# Refining a minibinder against a barstar family protein

The starting design was an 83-residue helical minibinder, modelled against a barstar family protein from Pinirhizobacter. The target sequence may represent a single domain of that protein.

Target sequence: MNIPLEDFDLRDTTQSGTYVVDPTDMDRLAADGAAARLHIARVDLAQCRDKACLLKRLSGALGFDPASGSNWDNLQSQLHDLGWLDGDGYVVLLDHSDEIQGAAEDDLDDALDIFDEAGEFWRSRKVPFWTFMAMSTSRVSVA

Starting binder sequence: SPRFEELSEEDKEFVRKMDRTIRIGRKSGLSEENKKLLKTIRRFKIYHPPSPNFEELLEEFREEYKKEVEELLKVVEEKEAAQ

In silico complex, binder last:
């Protein structure tokens, strides 16, 4: 288990950001986000093994035009313009990420940085933007 | 975060330096070596969110990377000031 998700208040923008969580928390995070009146975007990354698949799945889950979501710059710009989505903020849930972590680690890291930047963008506007990525019980060591 | 407030002042300051380095560094034209260090800092922050053992992990990371983080922060702040 990576880290227990004990005390996040999903409306508290001082905590909002990008986090790795246990897969068993994903349904609860979706329910808590909905109860907090946040827009829930759930991205299923099962069998996703490269950048093109990742961009397609992210764009699909967020309602972006699949043809226009083909690079990181477009994704970053689209994440700054989410006004058509209902809700008082956003929760992005990246599910089944173990395979793409193994197959395209650098591309997944690039996507996570873009979502973390989006979190900073929305936090400066007092809007919670959360990204939670489910990973199995192993932690990635930094050292 | 409640776990952030429980950190020592030294650890809190280091977390603030990492956060600032990441924020400014996204906008900076960095060498490949500094881009790699920035990625290392981001991975630590994302893969080790607040937890019962976060303080121990943070102190280990600080002992290993404090100098490099402070040097990178100086680089990104200089680039920001030149904008």
């Amino acid at each position: 288990m990576n880290i227990p998700l004990e005390d996040f208040d999903l409306r508290d923008t001082t905590q909002s950001g990008t986090y790795v969580v246990d897969p068993t928390d994903m349904d609860r995070l979706a329910a808590d986000g909905a109860a907090a009146r946040l827009h829930i975007a759930r991205v299923d990354l099962a069998q996703c093994r490269d950048k093109a698949c990742l961009l397609k799945r992210l764009s699909g889950a967020l309602g972006f035009d699949p043809a226009s979501g083909s690079n990181w710059d477009n994704l970053q710009s689209q994440l700054h313009d989410l006004g058509w989505l209902d809700g008082d903020g956003y929760v992005v849930l990246l599910d089944h990420s173990d395979e793409i972590q193994g197959a395209a680690e650098d591309d997944l890291d690039d996507a996570l940085d873009i979502f973390d930047e989006a979190g900073e963008f929305w936090r400066s506007r007092k809007v919670p933007f959360w990204t939670f990525m489910a990973m199995s019980t192993s932690r990635v060591s930094v050292a | 975060s409640p776990r952030f407030e429980e950190l020592s002042e030294e650890d809190k300051e280091f977390v603030r330096k990492m956060d600032r380095t990441i924020r400014i560094g996204r906008k900076s034209g960095l060498s490949e070596e500094n881009k790699k260090l920035l990625k290392t800092i981001r991975r630590f922050k994302i893969y080790h969110p607040p937890s019962p053992n976060f303080e121990e992990l943070l102190e280990e990371f600080r002992e290993e990377y404090k100098k490099e983080v402070e040097e990178l922060l100086k680089v990104v702040e200089e680039k920001e000031a030149a904008q």

The binder's first two helices presented basic side chains to an acidic helical face of the target. Binder Arg26, Lys39, Arg42 and Arg43 formed salt bridges with the stretch from target Glu105 to Asp116. Near the end of helix 2, binder Ile46 and Tyr47 met the target's strands, and the following loop, Pro49 to Pro52, lay against target Tyr19 and the target's N-terminal segment. Binder Phe44, His48 and Phe61 gathered around target Val142.

All structures and outcomes described here came from computation, and none was measured in an experiment. Each candidate carried one substitution in the binder and was compared with the running best, initially the starting design.

## Candidate 1: P52A

P52A was predicted to be neutral. Pro52, in the binder loop after helix 2, had rested against target Pro4, whereas alanine found no lasting partner. Binder Arg3 also lost its salt bridge to target Glu6, and binder Tyr47 its contact with target Met133. These interactions apparently contributed little, and the starting design remained the running best.

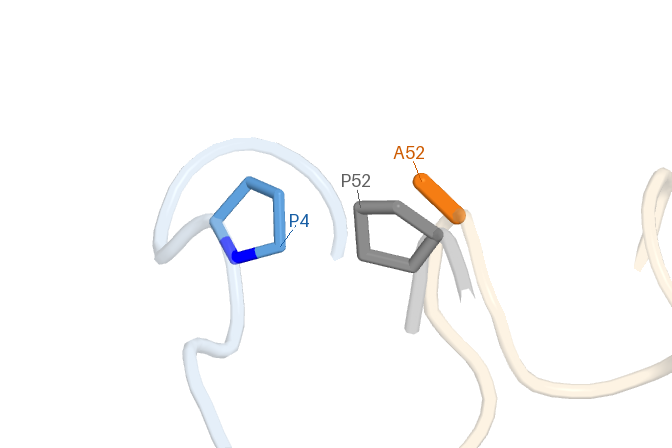
P52A is shown near target Pro4, with the old side chain in gray, the new one in orange and target residues in blue. These views use one predicted model apiece and draw its polar contacts as dashes; the description keeps to bonds found in a majority of the models.

## Candidate 2: P50L

With P50L, predicted affinity increased greatly. Proline at this loop position had contacted only target Tyr19, while leucine reached target Phe8 as well. The binder shifted its pose, and its Arg3 exchanged the salt bridge with target Glu6 for packing against target Ile3, while its Tyr47 left target Met135.

Leucine projects farther from the backbone than proline and probably buried more of this aromatic patch, although a freer loop may also have helped. P50L was carried forward as the running best.

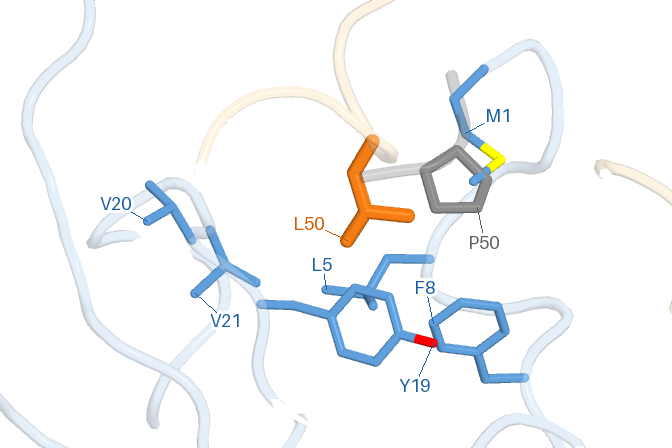
P50L is shown with target Phe8, Tyr19 and Val21, the old binder superimposed on the new pose.

## Candidate 3: R26K

R26K was predicted to be strongly deleterious. From binder helix 1, Arg26 had formed salt bridges with target Asp113, Asp116 and Glu120 and lain against target Glu117. Lysine sustained none of these interactions, and a new contact between binder Ile46 and target Tyr19 did not compensate.

The charge was conserved, so geometry was the likely cause. Arginine is longer, and its broad guanidinium group can engage several carboxylates at once. Arg26 was retained.

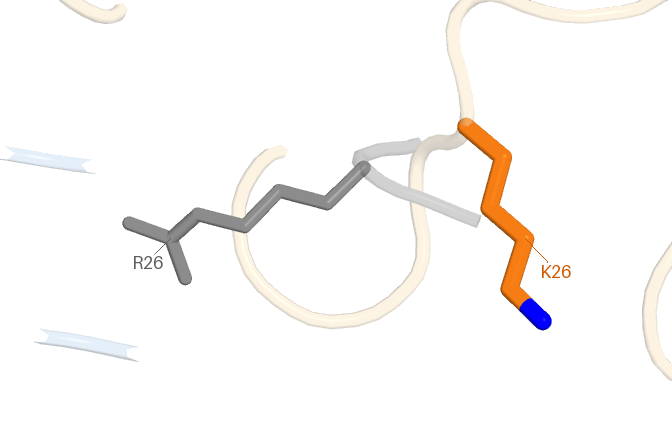
R26K is shown with the old binder superimposed on the new pose and no target residue close enough to be drawn.

## Candidate 4: L50W

Predicted affinity decreased with L50W. In the binder loop, tryptophan kept leucine's contact with target Phe8, reached target Leu5, Val21 and Phe132, and hydrogen-bonded to target Asp25, but it gave up target Tyr19. Elsewhere, binder Phe61 regained target Val142, and binder Arg43 stopped packing against target Asp109.

A wider set of contacts did not amount to a better fit. The bulky indole may have suited the patch less well than leucine, which stayed in the running best.

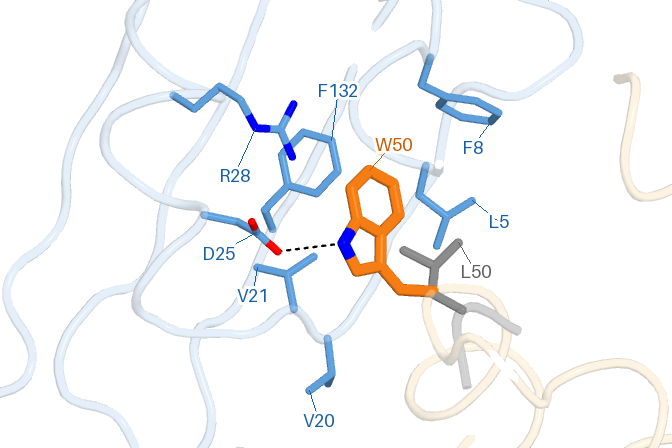
L50W is shown among target Leu5, Phe8, Val21, Asp25 and Phe132.

## Candidate 5: E6N

E6N left predicted affinity essentially unchanged. Position 6 lay in the binder's N-terminal loop, where neither glutamate nor asparagine held a persistent contact with the target. Removing a negative charge can help against an acidic partner, but this one was presumably too peripheral to matter. The substitution was not kept.

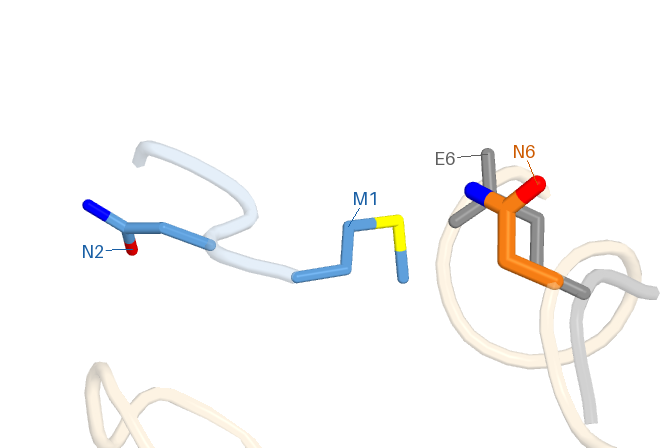
E6N is shown near target Met1 and Asn2.

## Candidate 6: P49G

P49G was predicted to be beneficial. Pro49, at the start of the loop after binder helix 2, had packed against target Tyr19, which glycine only grazed. However, the pose shifted. Binder Lys39 gained a salt bridge to target Asp109, binder Arg43 a hydrogen bond to the backbone of target Ser141, and binder Pro52 a contact with target Met1. Binder Arg3 left target Ile3.

Glycine permits backbone angles that proline forbids, so the benefit plausibly came from letting neighboring residues settle. The design carrying P50L+P49G became the running best.

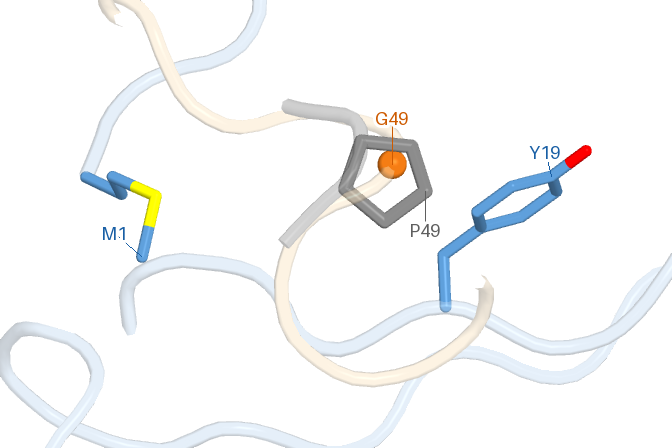
P49G is shown with target Met1 and Tyr19.

## Candidate 7: F44M

F44M lowered predicted affinity. Phe44, on binder helix 2, had covered target Val142, and methionine failed to hold that contact or establish another. Both side chains are hydrophobic, but a flat, rigid ring probably offered the valine a better surface than a flexible chain did. Phe44 stayed.

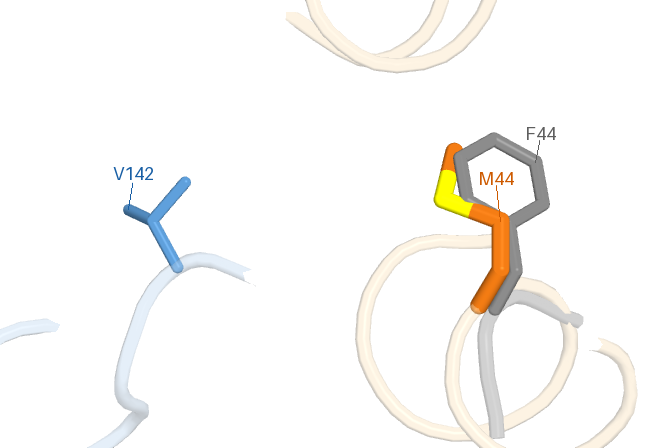
F44M is shown beside target Val142.

## Candidate 8: N34D

The prediction for N34D was neutral. This position, early in binder helix 2, had no stable target contact with either side chain. The added negative charge was evidently tolerated away from the interface, and the running best was unchanged.

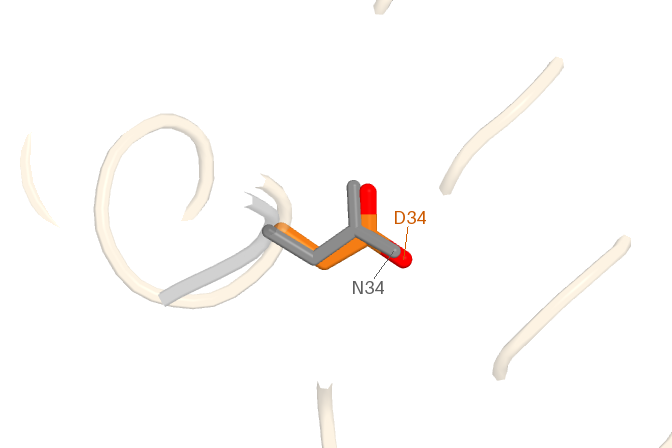
N34D is shown with no target residue close enough to be drawn.

## Candidate 9: S51I

Predicted affinity fell sharply with S51I. Serine in the binder loop had only brushed target Met1, whereas isoleucine packed against target Val142. Binder Arg43 also gained packing against target Glu105.

These added contacts did not explain the decrease. One possibility was that a bulky, β-branched residue forced the loop into a less favorable shape. Ser51 was retained.

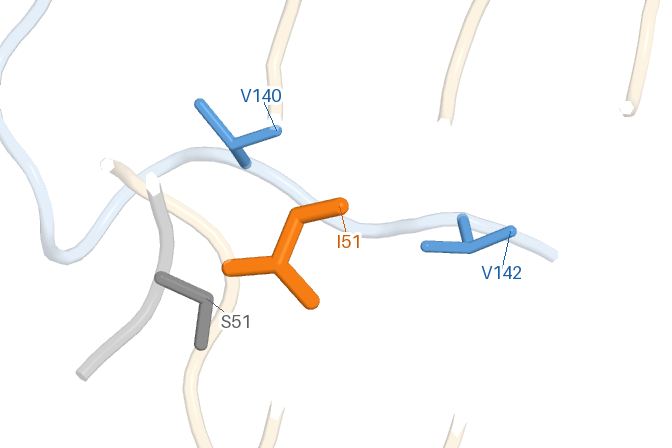
S51I is shown with target Val140 and Val142, the old binder superimposed on the new pose.

## Candidate 10: I46E

I46E was predicted to be neutral. Near the end of binder helix 2, Ile46 had packed against target Thr18, Tyr19 and Leu112 and made a backbone-to-backbone hydrogen bond with target Val20. Glutamate preserved that bond and the Thr18 contact but lost the others. Binder Arg42 gained a salt bridge to target Asp109. Meanwhile, binder Arg43 lost its packing on that aspartate and its bond to target Ser141, and binder Tyr47 left target Leu112.

A hydrophobic side chain thus appeared dispensable here, perhaps because the binder's nearby basic residues accommodated an acid. With no predicted gain, Ile46 stayed.

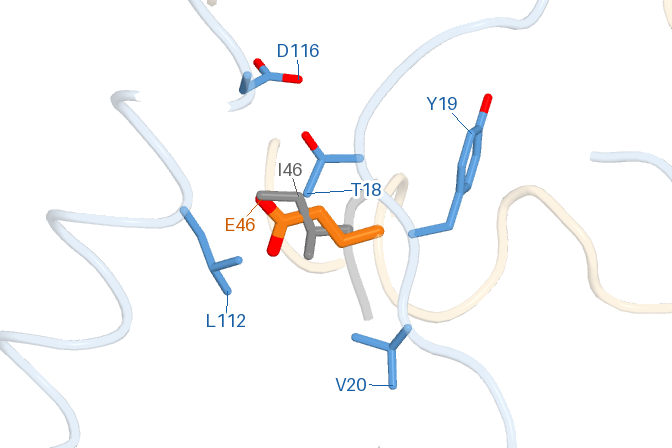
I46E is shown with target Thr18, Tyr19, Val20, Leu112 and Asp116.

## Candidate 11: I46K

For I46K, the predicted effect was strongly deleterious. Lysine kept the backbone bond to target Val20 and the contact with target Leu112, but lost target Thr18 and Tyr19. Binder Arg23 left target Glu120, and binder Arg43 lost the same interactions as in the glutamate candidate.

Because glutamate had been tolerated, reduced hydrophobicity alone could not account for the result. Losing Thr18, or adding an unpaired positive charge to an already basic binder face, was a likelier cause. The running best was unchanged.

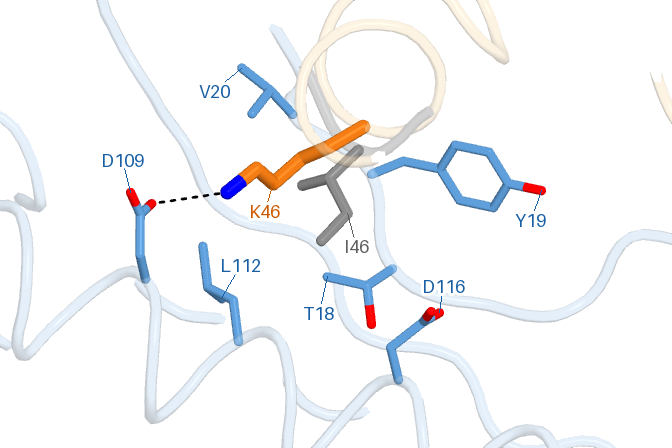
I46K is shown with target Thr18, Tyr19, Val20, Asp109, Leu112 and Asp116.

## Candidate 12: L50P

L50P caused a large decrease in predicted affinity. This substitution restored the original loop proline, now beside Gly49. In the running best, Leu50 had contacted target Ile3, Phe8, Tyr19 and Phe132, of which proline reached only Phe8 and Tyr19. Binder Ile46 also lost target Leu112, and binder Pro52 lost target Met1.

Leucine's predicted advantage therefore held with either proline or glycine at position 49, consistent with better filling of the hydrophobic patch. Leu50 was kept.

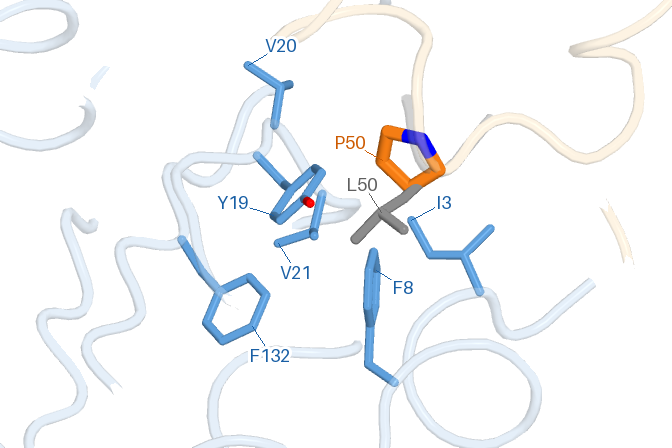
L50P is shown among target Ile3, Phe8, Tyr19 and Phe132.

## Candidate 13: Y47R

Y47R was predicted to be highly deleterious. Tyr47, on binder helix 2, had nestled among target Val20, Leu112, Met133 and Val140 while hydrogen-bonding to target Gln101. Arginine kept a bond to Gln101 and added a salt bridge to target Asp109, but abandoned all the hydrophobic packing. The pose shifted, and binder Lys39 lost its hold on target Asp106 and Asp109.

Tyrosine likely suited this site because it combined a nonpolar ring with a polar tip. It remained in the running best.

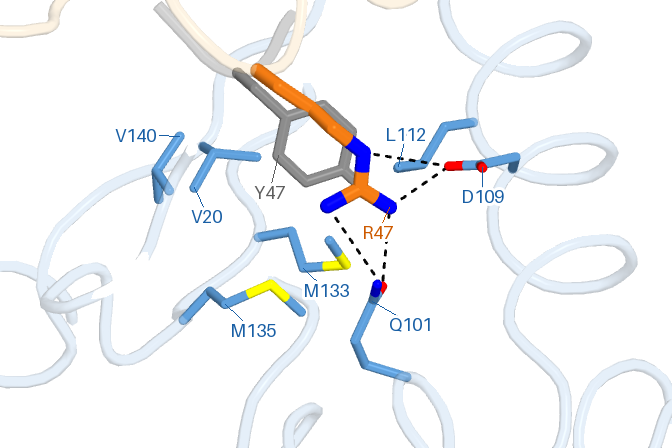
Y47R is shown with target Val20, Gln101, Asp109, Leu112, Met133 and Val140.

## Candidate 14: R43N

Predicted affinity changed little with R43N. Arg43, on binder helix 2, had formed salt bridges with target Glu105 and Asp109, packed against target Asp109 and Val142, and bonded to the backbone of target Ser141. Asparagine made only glancing contact with Asp109.

The contacts did not explain why so much could be lost at so little cost, although salt bridges exposed to water often contribute only modestly. The substitution was not adopted.

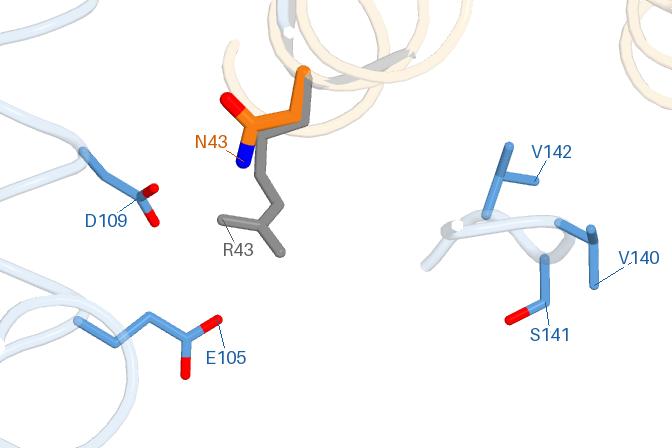
R43N is shown with target Glu105, Asp109, Ser141 and Val142.

## Candidate 15: H48R

H48R had a neutral predicted effect. At the end of binder helix 2, arginine preserved histidine's packing against target Val142 and added a hydrogen bond to the backbone of target Val140. The cost of ordering a long side chain may have offset the new bond. His48 stayed.

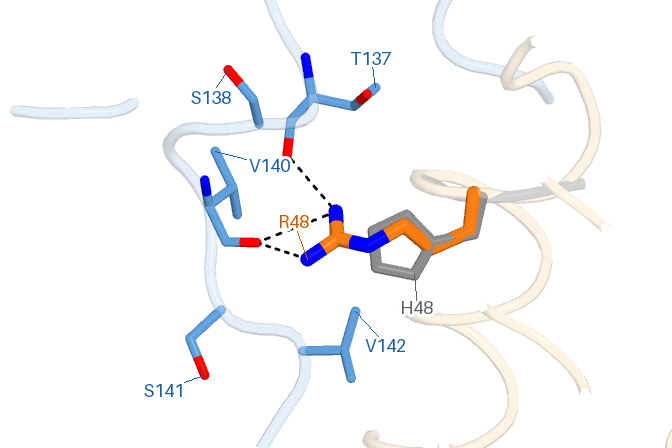
H48R is shown with target Val140, Ser141 and Val142.

## Candidate 16: I46R

I46R decreased predicted affinity. On binder helix 2, arginine kept target Thr18, Leu112 and the backbone bond to target Val20, lost target Tyr19, and formed salt bridges with target Asp113 and Asp116. Binder Arg26 lost its bridges to those same aspartates, and binder Arg43 no longer packed against target Asp109.

The new arginine appeared to compete with Arg26 for its partners. Retaining Thr18 and pairing its charge may have made it less damaging than lysine. Ile46 was retained.

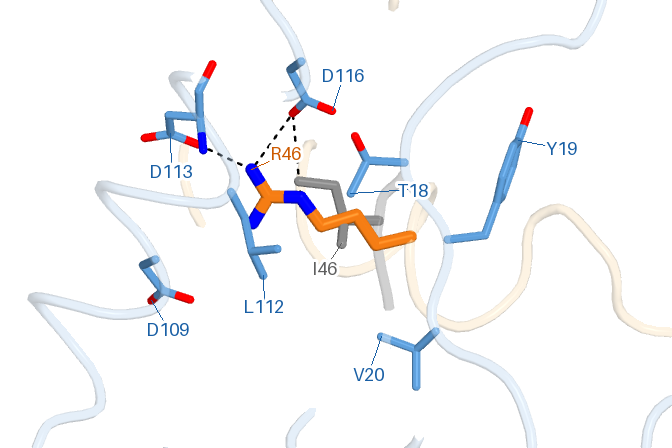
I46R is shown with target Thr18, Tyr19, Val20, Leu112, Asp113 and Asp116.

## The final design

The best design overall was Candidate 6, carrying P50L+P49G. Its predicted affinity was far higher than that of the starting design, and its interface was modelled with confidence.

Final binder sequence: SPRFEELSEEDKEFVRKMDRTIRIGRKSGLSEENKKLLKTIRRFKIYHGLSPNFEELLEEFREEYKKEVEELLKVVEEKEAAQ

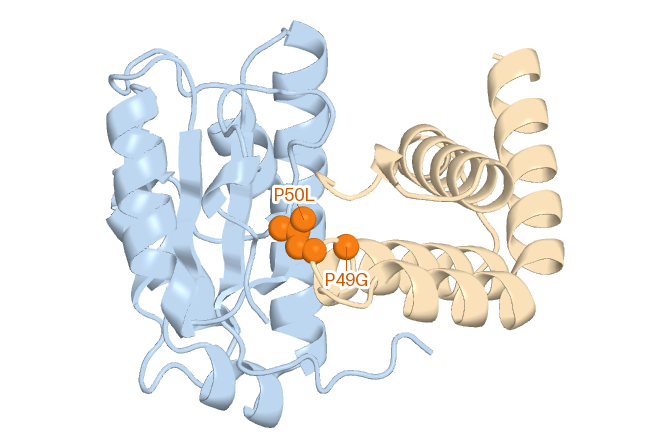
The final complex is shown with the target in pale blue, the binder in pale orange and the side chains that differ from the start as orange spheres.

## What the predictions favored against this target

The predictions favored a binder that engaged both the target's hydrophobic patches and its acidic helical face. Binder position 50 did best with leucine, a medium-sized aliphatic residue, against target Ile3, Phe8, Tyr19 and Phe132. Position 47 favored tyrosine, packed among target Val20, Leu112, Met133 and Val140 and bonded to target Gln101. Position 44 favored an aromatic ring over target Val142, and position 26 favored arginine for reaching target Asp113, Asp116 and Glu120. In the binder loop, small residues were preferred on either side of Leu50, with glycine at 49 and serine at 51.

Binder position 46 kept its backbone bond to target Val20 in every variant and accepted isoleucine or glutamate. The single substitutions tested at binder positions 6, 34, 43, 48 and 52 made little predicted difference.

The changes to avoid, according to the predictions, were lysine at 26, methionine at 44, a positive charge at 46 or 47, proline at 49, proline or tryptophan at 50, and isoleucine at 51. Although the target was acidic, no added positive charge improved predicted affinity, and extra contacts alone were an unreliable guide to a better design.